The starting design was a 67-residue minibinder with three helices, set against a DUF1795 domain-containing protein from Nocardia.

Target sequence: MTATTDLPLLTWLAAAGRGFRLAPPPGSLTTLIPRGERSDGWTLTDSYAQFPGVLECEVHPPTLDNGFVANAIRTSFVFDELDGADEILDTATDLEDLGSTDVVHQPITRLADHIVKTSYFGTYPHSGRTLYCWTDYYLIATGTGGYLLQHTKTATETQWPTVGSDFTQMTARFERTIAEAVSHDEKPA

Starting binder: MKLTKEEIEEIMKKIEELADKIKEAKDNGDEEAAKEYYKQATELLEILAKNGLLMFLMTILQYFINR

This is the structural model for those sequences.
């Protein structure tokens, strides 16, 4: 495992004064996530439900590959100070830092006044195997602060042909859930 | 605060060991031990996250999913 330092996004997250913490997002998102339908063969696991900020983890046992289970994880990072984060959201080097040489990054896309997104996809070595990884980041502003959602979909090269379309559907459902949560939270009670 | 490469590797090794201990504790029905090991792993993950090592957090979660 190679250490990473001096990464713009990771450096931004570690900056003093931002109030960074691993925590559930504010508002309605956590109550809305469980309402989505689940793709065939996917189940929830709570093996790491005690980690702060882990919102949901789905696994696909039917395609187990030599002990590796394809998975999708939604995590949340909460901040007191958000200013400037949207300018560097597409500077994540997560996969490069894990040894990837094939990563494809998407530019920052504004989904709504308060929601920006970036994505990346690539492969990296892990425990003697090559993993395909698709990560979406969503930065949601809530006044001077906000939260960063990470939706990471991971599978082996062998699994990906079977589960890749499921990941696409999961992403679409999550984005609708995010939009619903933000719309709900902006409305007066 | 910046961790050295060696410090990060040591933390990652401890988390891997804790993932194994959590599996063993759960297999033996020792829920109190599992909870304690899980708490220790969470504290180490927070150290990595506070040092801007966000993707290592997700990589570490792969160990827990696949244990």

The binder's third helix lay across the target's strands. At one end, binder Leu54, Met55 and Phe56 met a largely hydrophobic patch including target Leu10, Phe77 and Leu98. Farther along, binder Leu61, Phe64 and Ile65 gathered around target Tyr48, while the second helix leaned on target Phe51 and Pro52 in the same loop. All structures and binding outcomes here were computed, not measured.

## Step 1: L57I

Predicted affinity rose with L57I, which became the parent sequence, the design on which further substitutions were made. In the third helix, binder Leu57 had only grazed target Leu22 and Phe77, whereas isoleucine settled against Phe77. Branching closer to the backbone may have suited that ring better. Binder Gln62 also shifted its hydrogen bonding from target Asn71 to Tyr124 and Thr154.

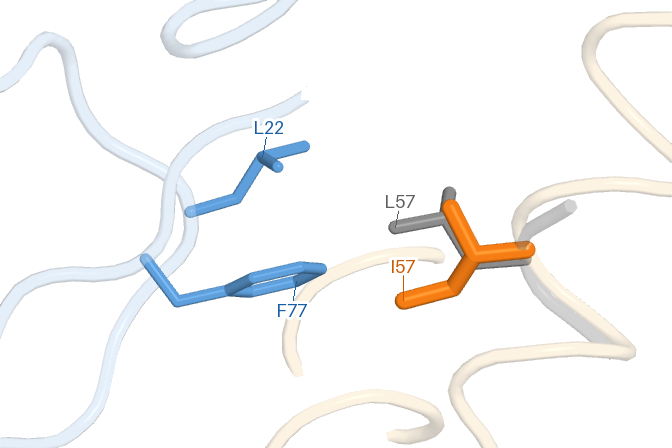
L57I beside target Leu22 and Phe77, with the old side chain gray, the new one orange and the target's residues blue. In every panel, a dashed line is a polar contact in that particular model; some don't hold up in repeat predictions, and the text doesn't count them.

## Step 2: N66W

N66W ranked far worse. Near the end of the third helix, binder Asn66 had rested against target Phe68 and hydrogen-bonded to the backbone of Val69. With tryptophan, the binder could not be placed reliably. Losing the small amide that paired with this loop was a plausible cause.

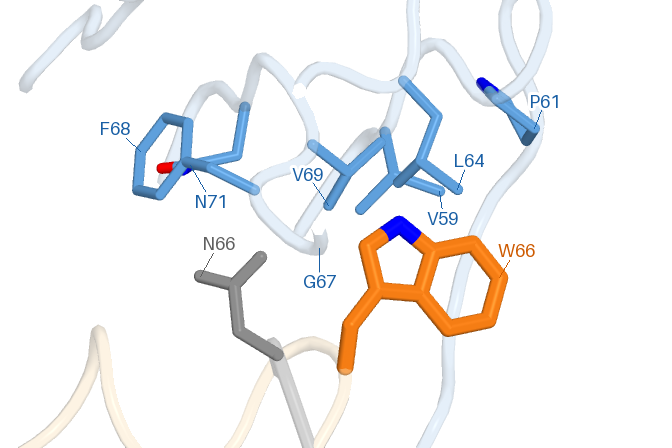
N66W near target Gly67, Phe68 and Val69.

## Step 3: Y38F/F64Y/I65Y

Computed binding went down sharply with Y38F/F64Y/I65Y. Binder Tyr38, in the second helix, had hydrogen-bonded to the backbone of target Ser47. Binder Phe64 had touched target Tyr48 and Phe51, and binder Ile65 had nestled among target Tyr48, Cys57 and Ile73. The variant had no dependable docked structure. Removing the hydroxyl at 38 or crowding position 65 could have mattered, but the effects were not separable.

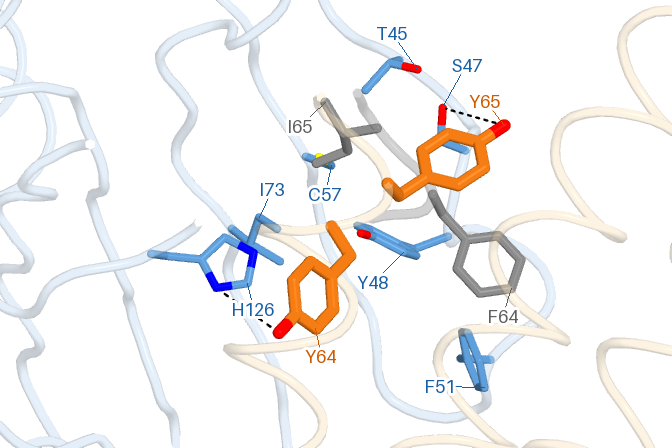
F64Y and I65Y among target residues including Tyr48, Phe51, Cys57 and Ile73.

## Step 4: K2L

K2L came out far behind in the prediction. Binder Lys2, in the N-terminal loop, had made no lasting contact with the target, yet leucine left the binding arrangement uncertain. The contacts offered no explanation.

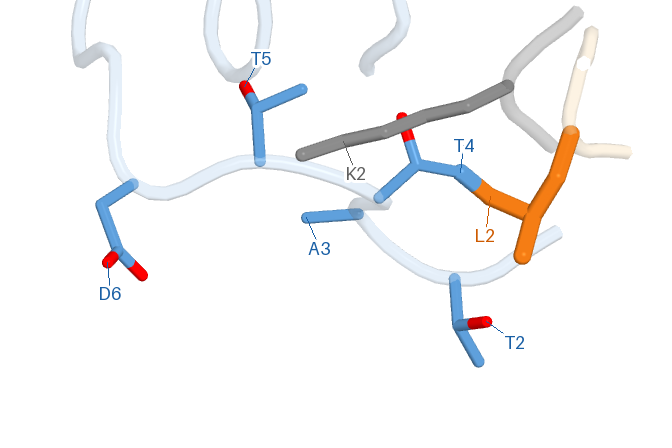
K2L and the target segment from Thr2 to Asp6.

## Step 5: F56Y/F64Q

The pair F56Y/F64Q was expected to hurt badly. Binder Phe56 had lain against target Asp97 and Leu98, and binder Phe64 against target Tyr48 and Phe51. No convincing complex emerged. Glutamine removed a ring from an aromatic cluster, a likely cost, although the change at 56 may have contributed.

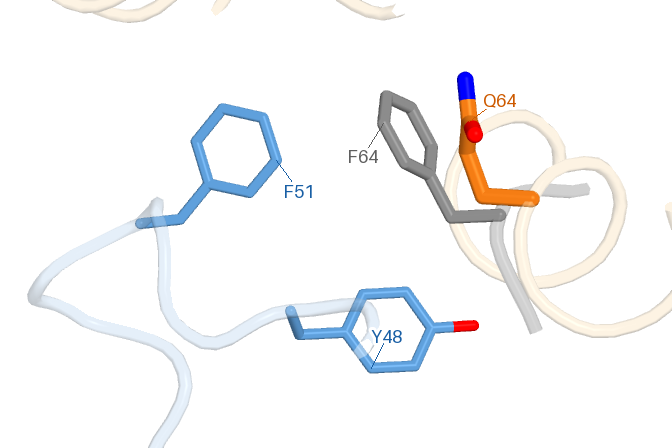
F64Q beside target Tyr48 and Phe51.

## Step 6: L45I/N66M

Predicted affinity fell with L45I/N66M. In the binder's second helix, Ile45 kept leucine's contact with target Phe51. Binder Met66 touched target Gly67 and Phe68 but gave up the hydrogen bond to Val69, and binder Gln62 lost its bond to target Tyr124. Nonpolar contact may have been a poor exchange for these bonds, though neither substitution was tested alone.

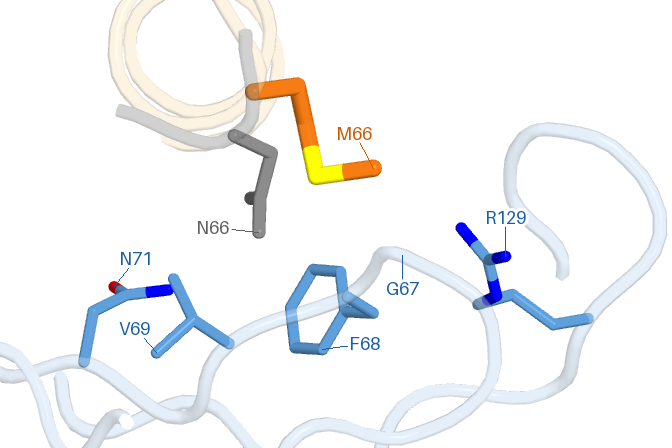
N66M near target Gly67, Phe68 and Val69.

## Step 7: N66I

N66I ranked worse, and its position on the target was unresolved. Like tryptophan and methionine, isoleucine could not reproduce the bond from binder Asn66 to the backbone of target Val69. Together, these replacements suggested that the amide mattered more here than hydrophobic surface.

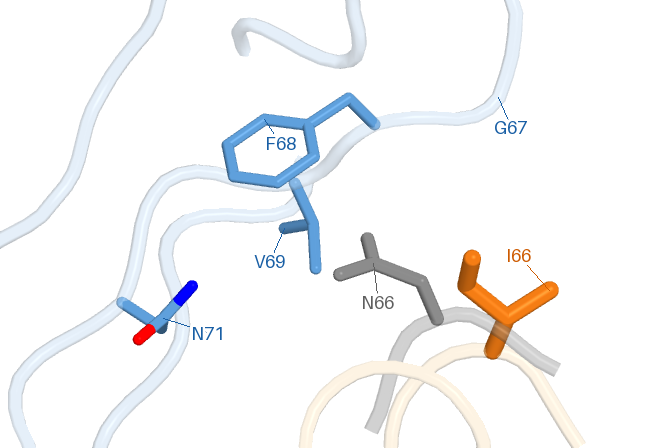
N66I alongside target Phe68, Val69 and Asn71.

## Step 8: M58Q

Computed binding went up with M58Q, and the parent sequence took it on. Binder Met58 had reached from the third helix toward target Ile73, Gln150 and Thr152. Glutamine kept those contacts and added hydrogen bonds to target Thr75 and Gln150. This part of the sheet carried polar groups, and an amide of similar length probably satisfied them better than methionine could.

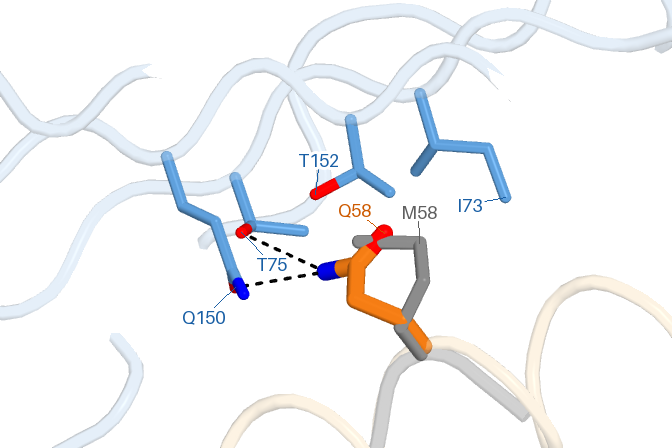
M58Q with target Ile73, Thr75, Gln150 and Thr152.

## Step 9: K2F

K2F came out behind in the prediction. Where lysine had held no steady contact, binder Phe2 merely brushed target Thr5, while binder Tyr38 and Phe64 lost their packing against target Tyr48. Both hydrophobic replacements at position 2 had now fared poorly, for no clear local reason.

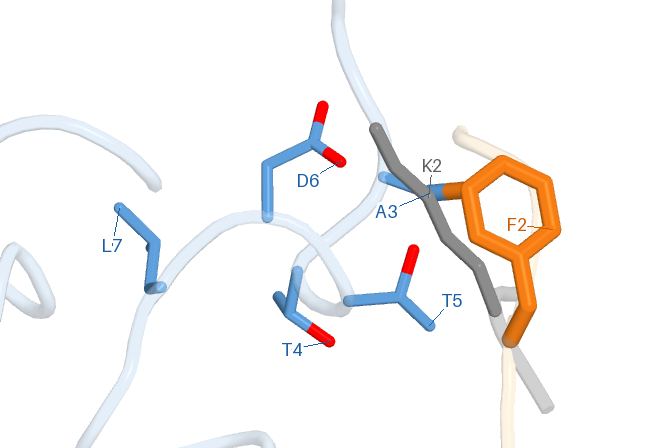
K2F near target Thr4, Thr5 and Asp6.

## Step 10: I65L

I65L was expected to hurt binding. Binder Ile65 had sat against target Thr45, Cys57 and Ile73. Leucine kept Thr45 but traded the others for Val59 and Asn71, and binder Tyr38 again lost contact with target Tyr48. Since the two side chains are the same size, shape was the likely issue.

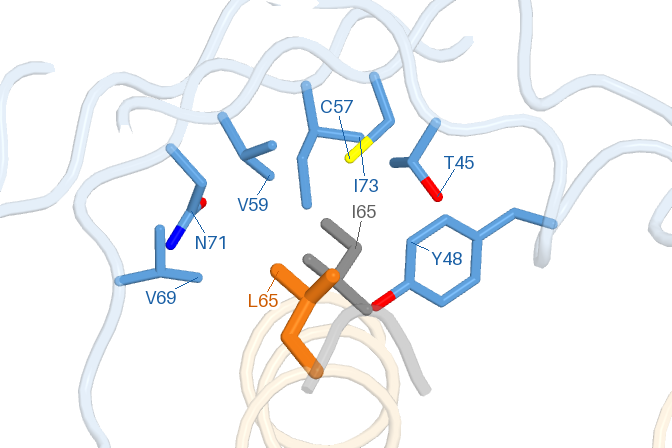
I65L among target Thr45, Cys57, Val59, Asn71 and Ile73.

## Step 11: A41G/F56R/F64Y

A41G/F56R/F64Y ranked better and was carried into the parent sequence. Glycine at binder position 41 loosened the second helix's contact with target Phe51. Binder Arg56 retained phenylalanine's contact with target Leu98 and added a salt bridge to Asp97, a natural match for a nonpolar residue beside an acid. Binder Tyr64 stayed against target Tyr48 and Phe51 and also reached Ala49. From the first helix, binder Lys26 and Asp27 gained hydrogen bonds to target Gln50 and Tyr48, respectively.

No single substitution could take the credit. The result did show that Tyr64, also present in step 3, could be tolerated in other company.

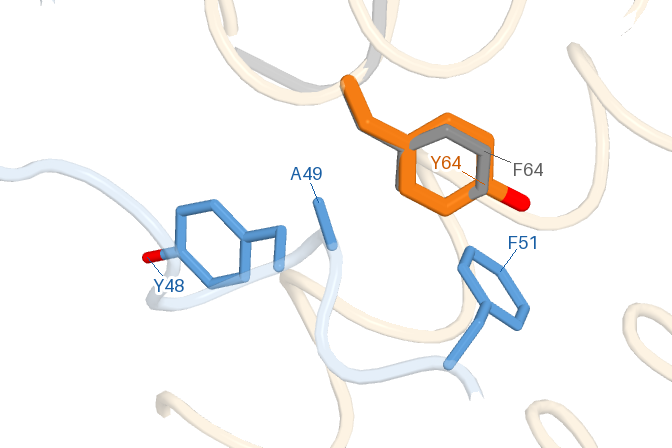
F64Y with target Tyr48, Ala49 and Phe51.

## Step 12: E46Q/T59V

Predicted affinity rose with E46Q/T59V, and both joined the parent sequence. In the second helix, binder Glu46 had touched target Arg21. Glutamine instead lay against target Leu22 and hydrogen-bonded to its backbone. In the third helix, binder Val59 kept threonine's contacts with target Leu98 and Tyr124, with a methyl replacing the hydroxyl. The new bond, the better hydrophobic match or both could have helped.

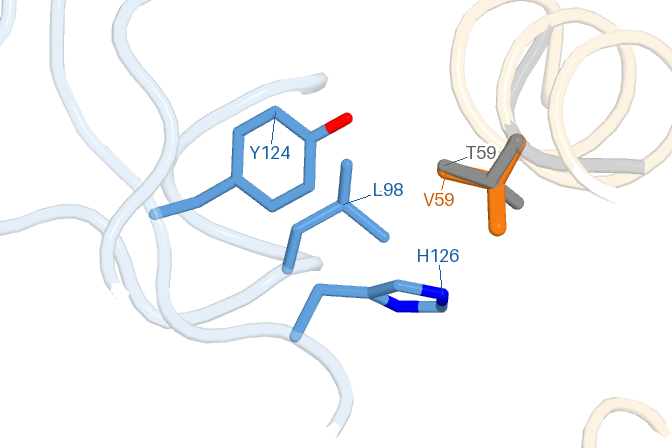
T59V beside target Leu98, Tyr124 and His126.

## Step 13: D27E/V59Q

With D27E/V59Q, computed binding went down. In the first helix, binder Asp27 had been just within reach of target Tyr48, and glutamate found no stable partner. Binder Gln59 kept target Leu98 but lost Tyr124. Binder Lys23 and Lys26 also let go of target Tyr48, although the third helix gained contacts there. Either the looser first helix or the longer, polar residue at 59 might have been responsible.

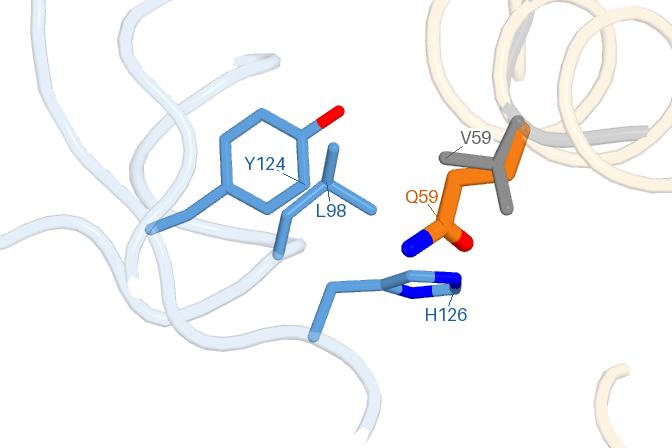
V59Q near target Leu98, Tyr124 and His126.

## Step 14: Q46W/K50F

Q46W/K50F ranked worse. In the second helix, binder Trp46 preserved glutamine's contact and backbone hydrogen bond with target Leu22. Binder Phe50 pressed against target Ala14, which lysine had only skimmed. Elsewhere, binder Lys26 lost its bond to the backbone of target Ser47. The local contacts did not account for the decline.

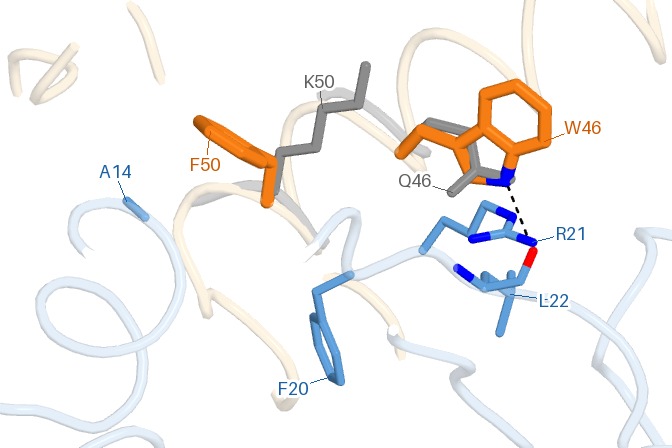
Q46W and K50F with target Ala14, Phe20, Arg21 and Leu22.

## Step 15: N51W

N51W left predicted affinity about the same and was not kept. At the end of the second helix, binder Asn51 had made glancing contact with target Ala14, and tryptophan only skirted Leu10 and Ala14. Binder Gln58 gained a hydrogen bond to target Thr152, with no evident net benefit.

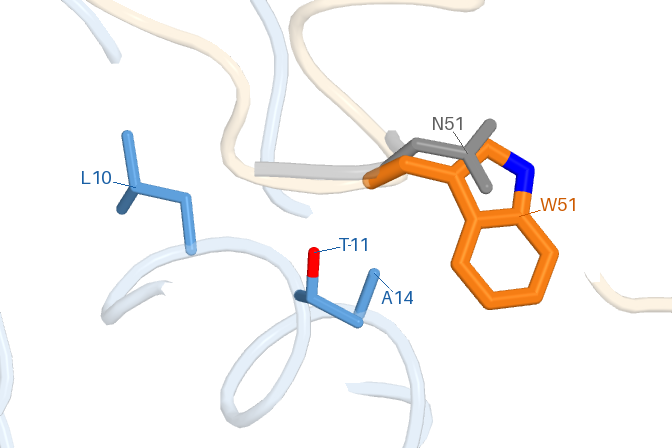
N51W near target Leu10, Thr11 and Ala14.

## The final design

The best design was the parent sequence from step 12, carrying A41G/E46Q/F56R/L57I/M58Q/T59V/F64Y. It ranked far better than the start, and its interface was predicted with confidence.

Final binder: MKLTKEEIEEIMKKIEELADKIKEAKDNGDEEAAKEYYKQGTELLQILAKNGLLMRIQVILQYYINR

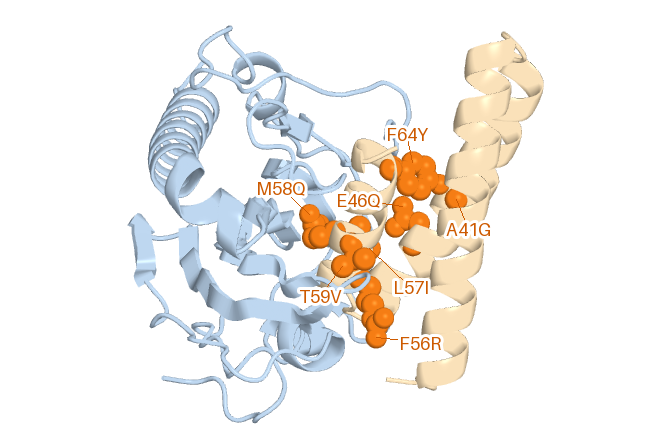
The whole final complex, with the target pale blue, the binder pale orange and the side chains that differ from the start as orange spheres.

## What this target wants

The predictions favored a third helix combining fitted hydrophobic side chains with well-placed polar ones. Binder Leu54 and Ile57 covered target Phe77, Met55 and Val59 met target Leu98, and Leu61 and Ile65 flanked target Ile73. Isoleucine beat leucine at both 57 and 65. Amides were favored at binder 58, facing target Thr75 and Gln150, and at 66, facing the backbone of target Val69. Binder Gln62 added a bond to target Thr154.

The best design also held aromatic residues at binder 38 and 64 against target Tyr48 and Phe51, arginine at 56 beside target Asp97, and glutamine at 46 on the backbone of target Leu22. Support for these was less direct, since they changed only in combinations.

The predictions argued against hydrophobic replacements for binder Asn66 or Lys2 and, more tentatively, against glutamine at 59 or 64 and tyrosine at 65. Large aromatic rings at 46, 50 and 51 brought no computed gain.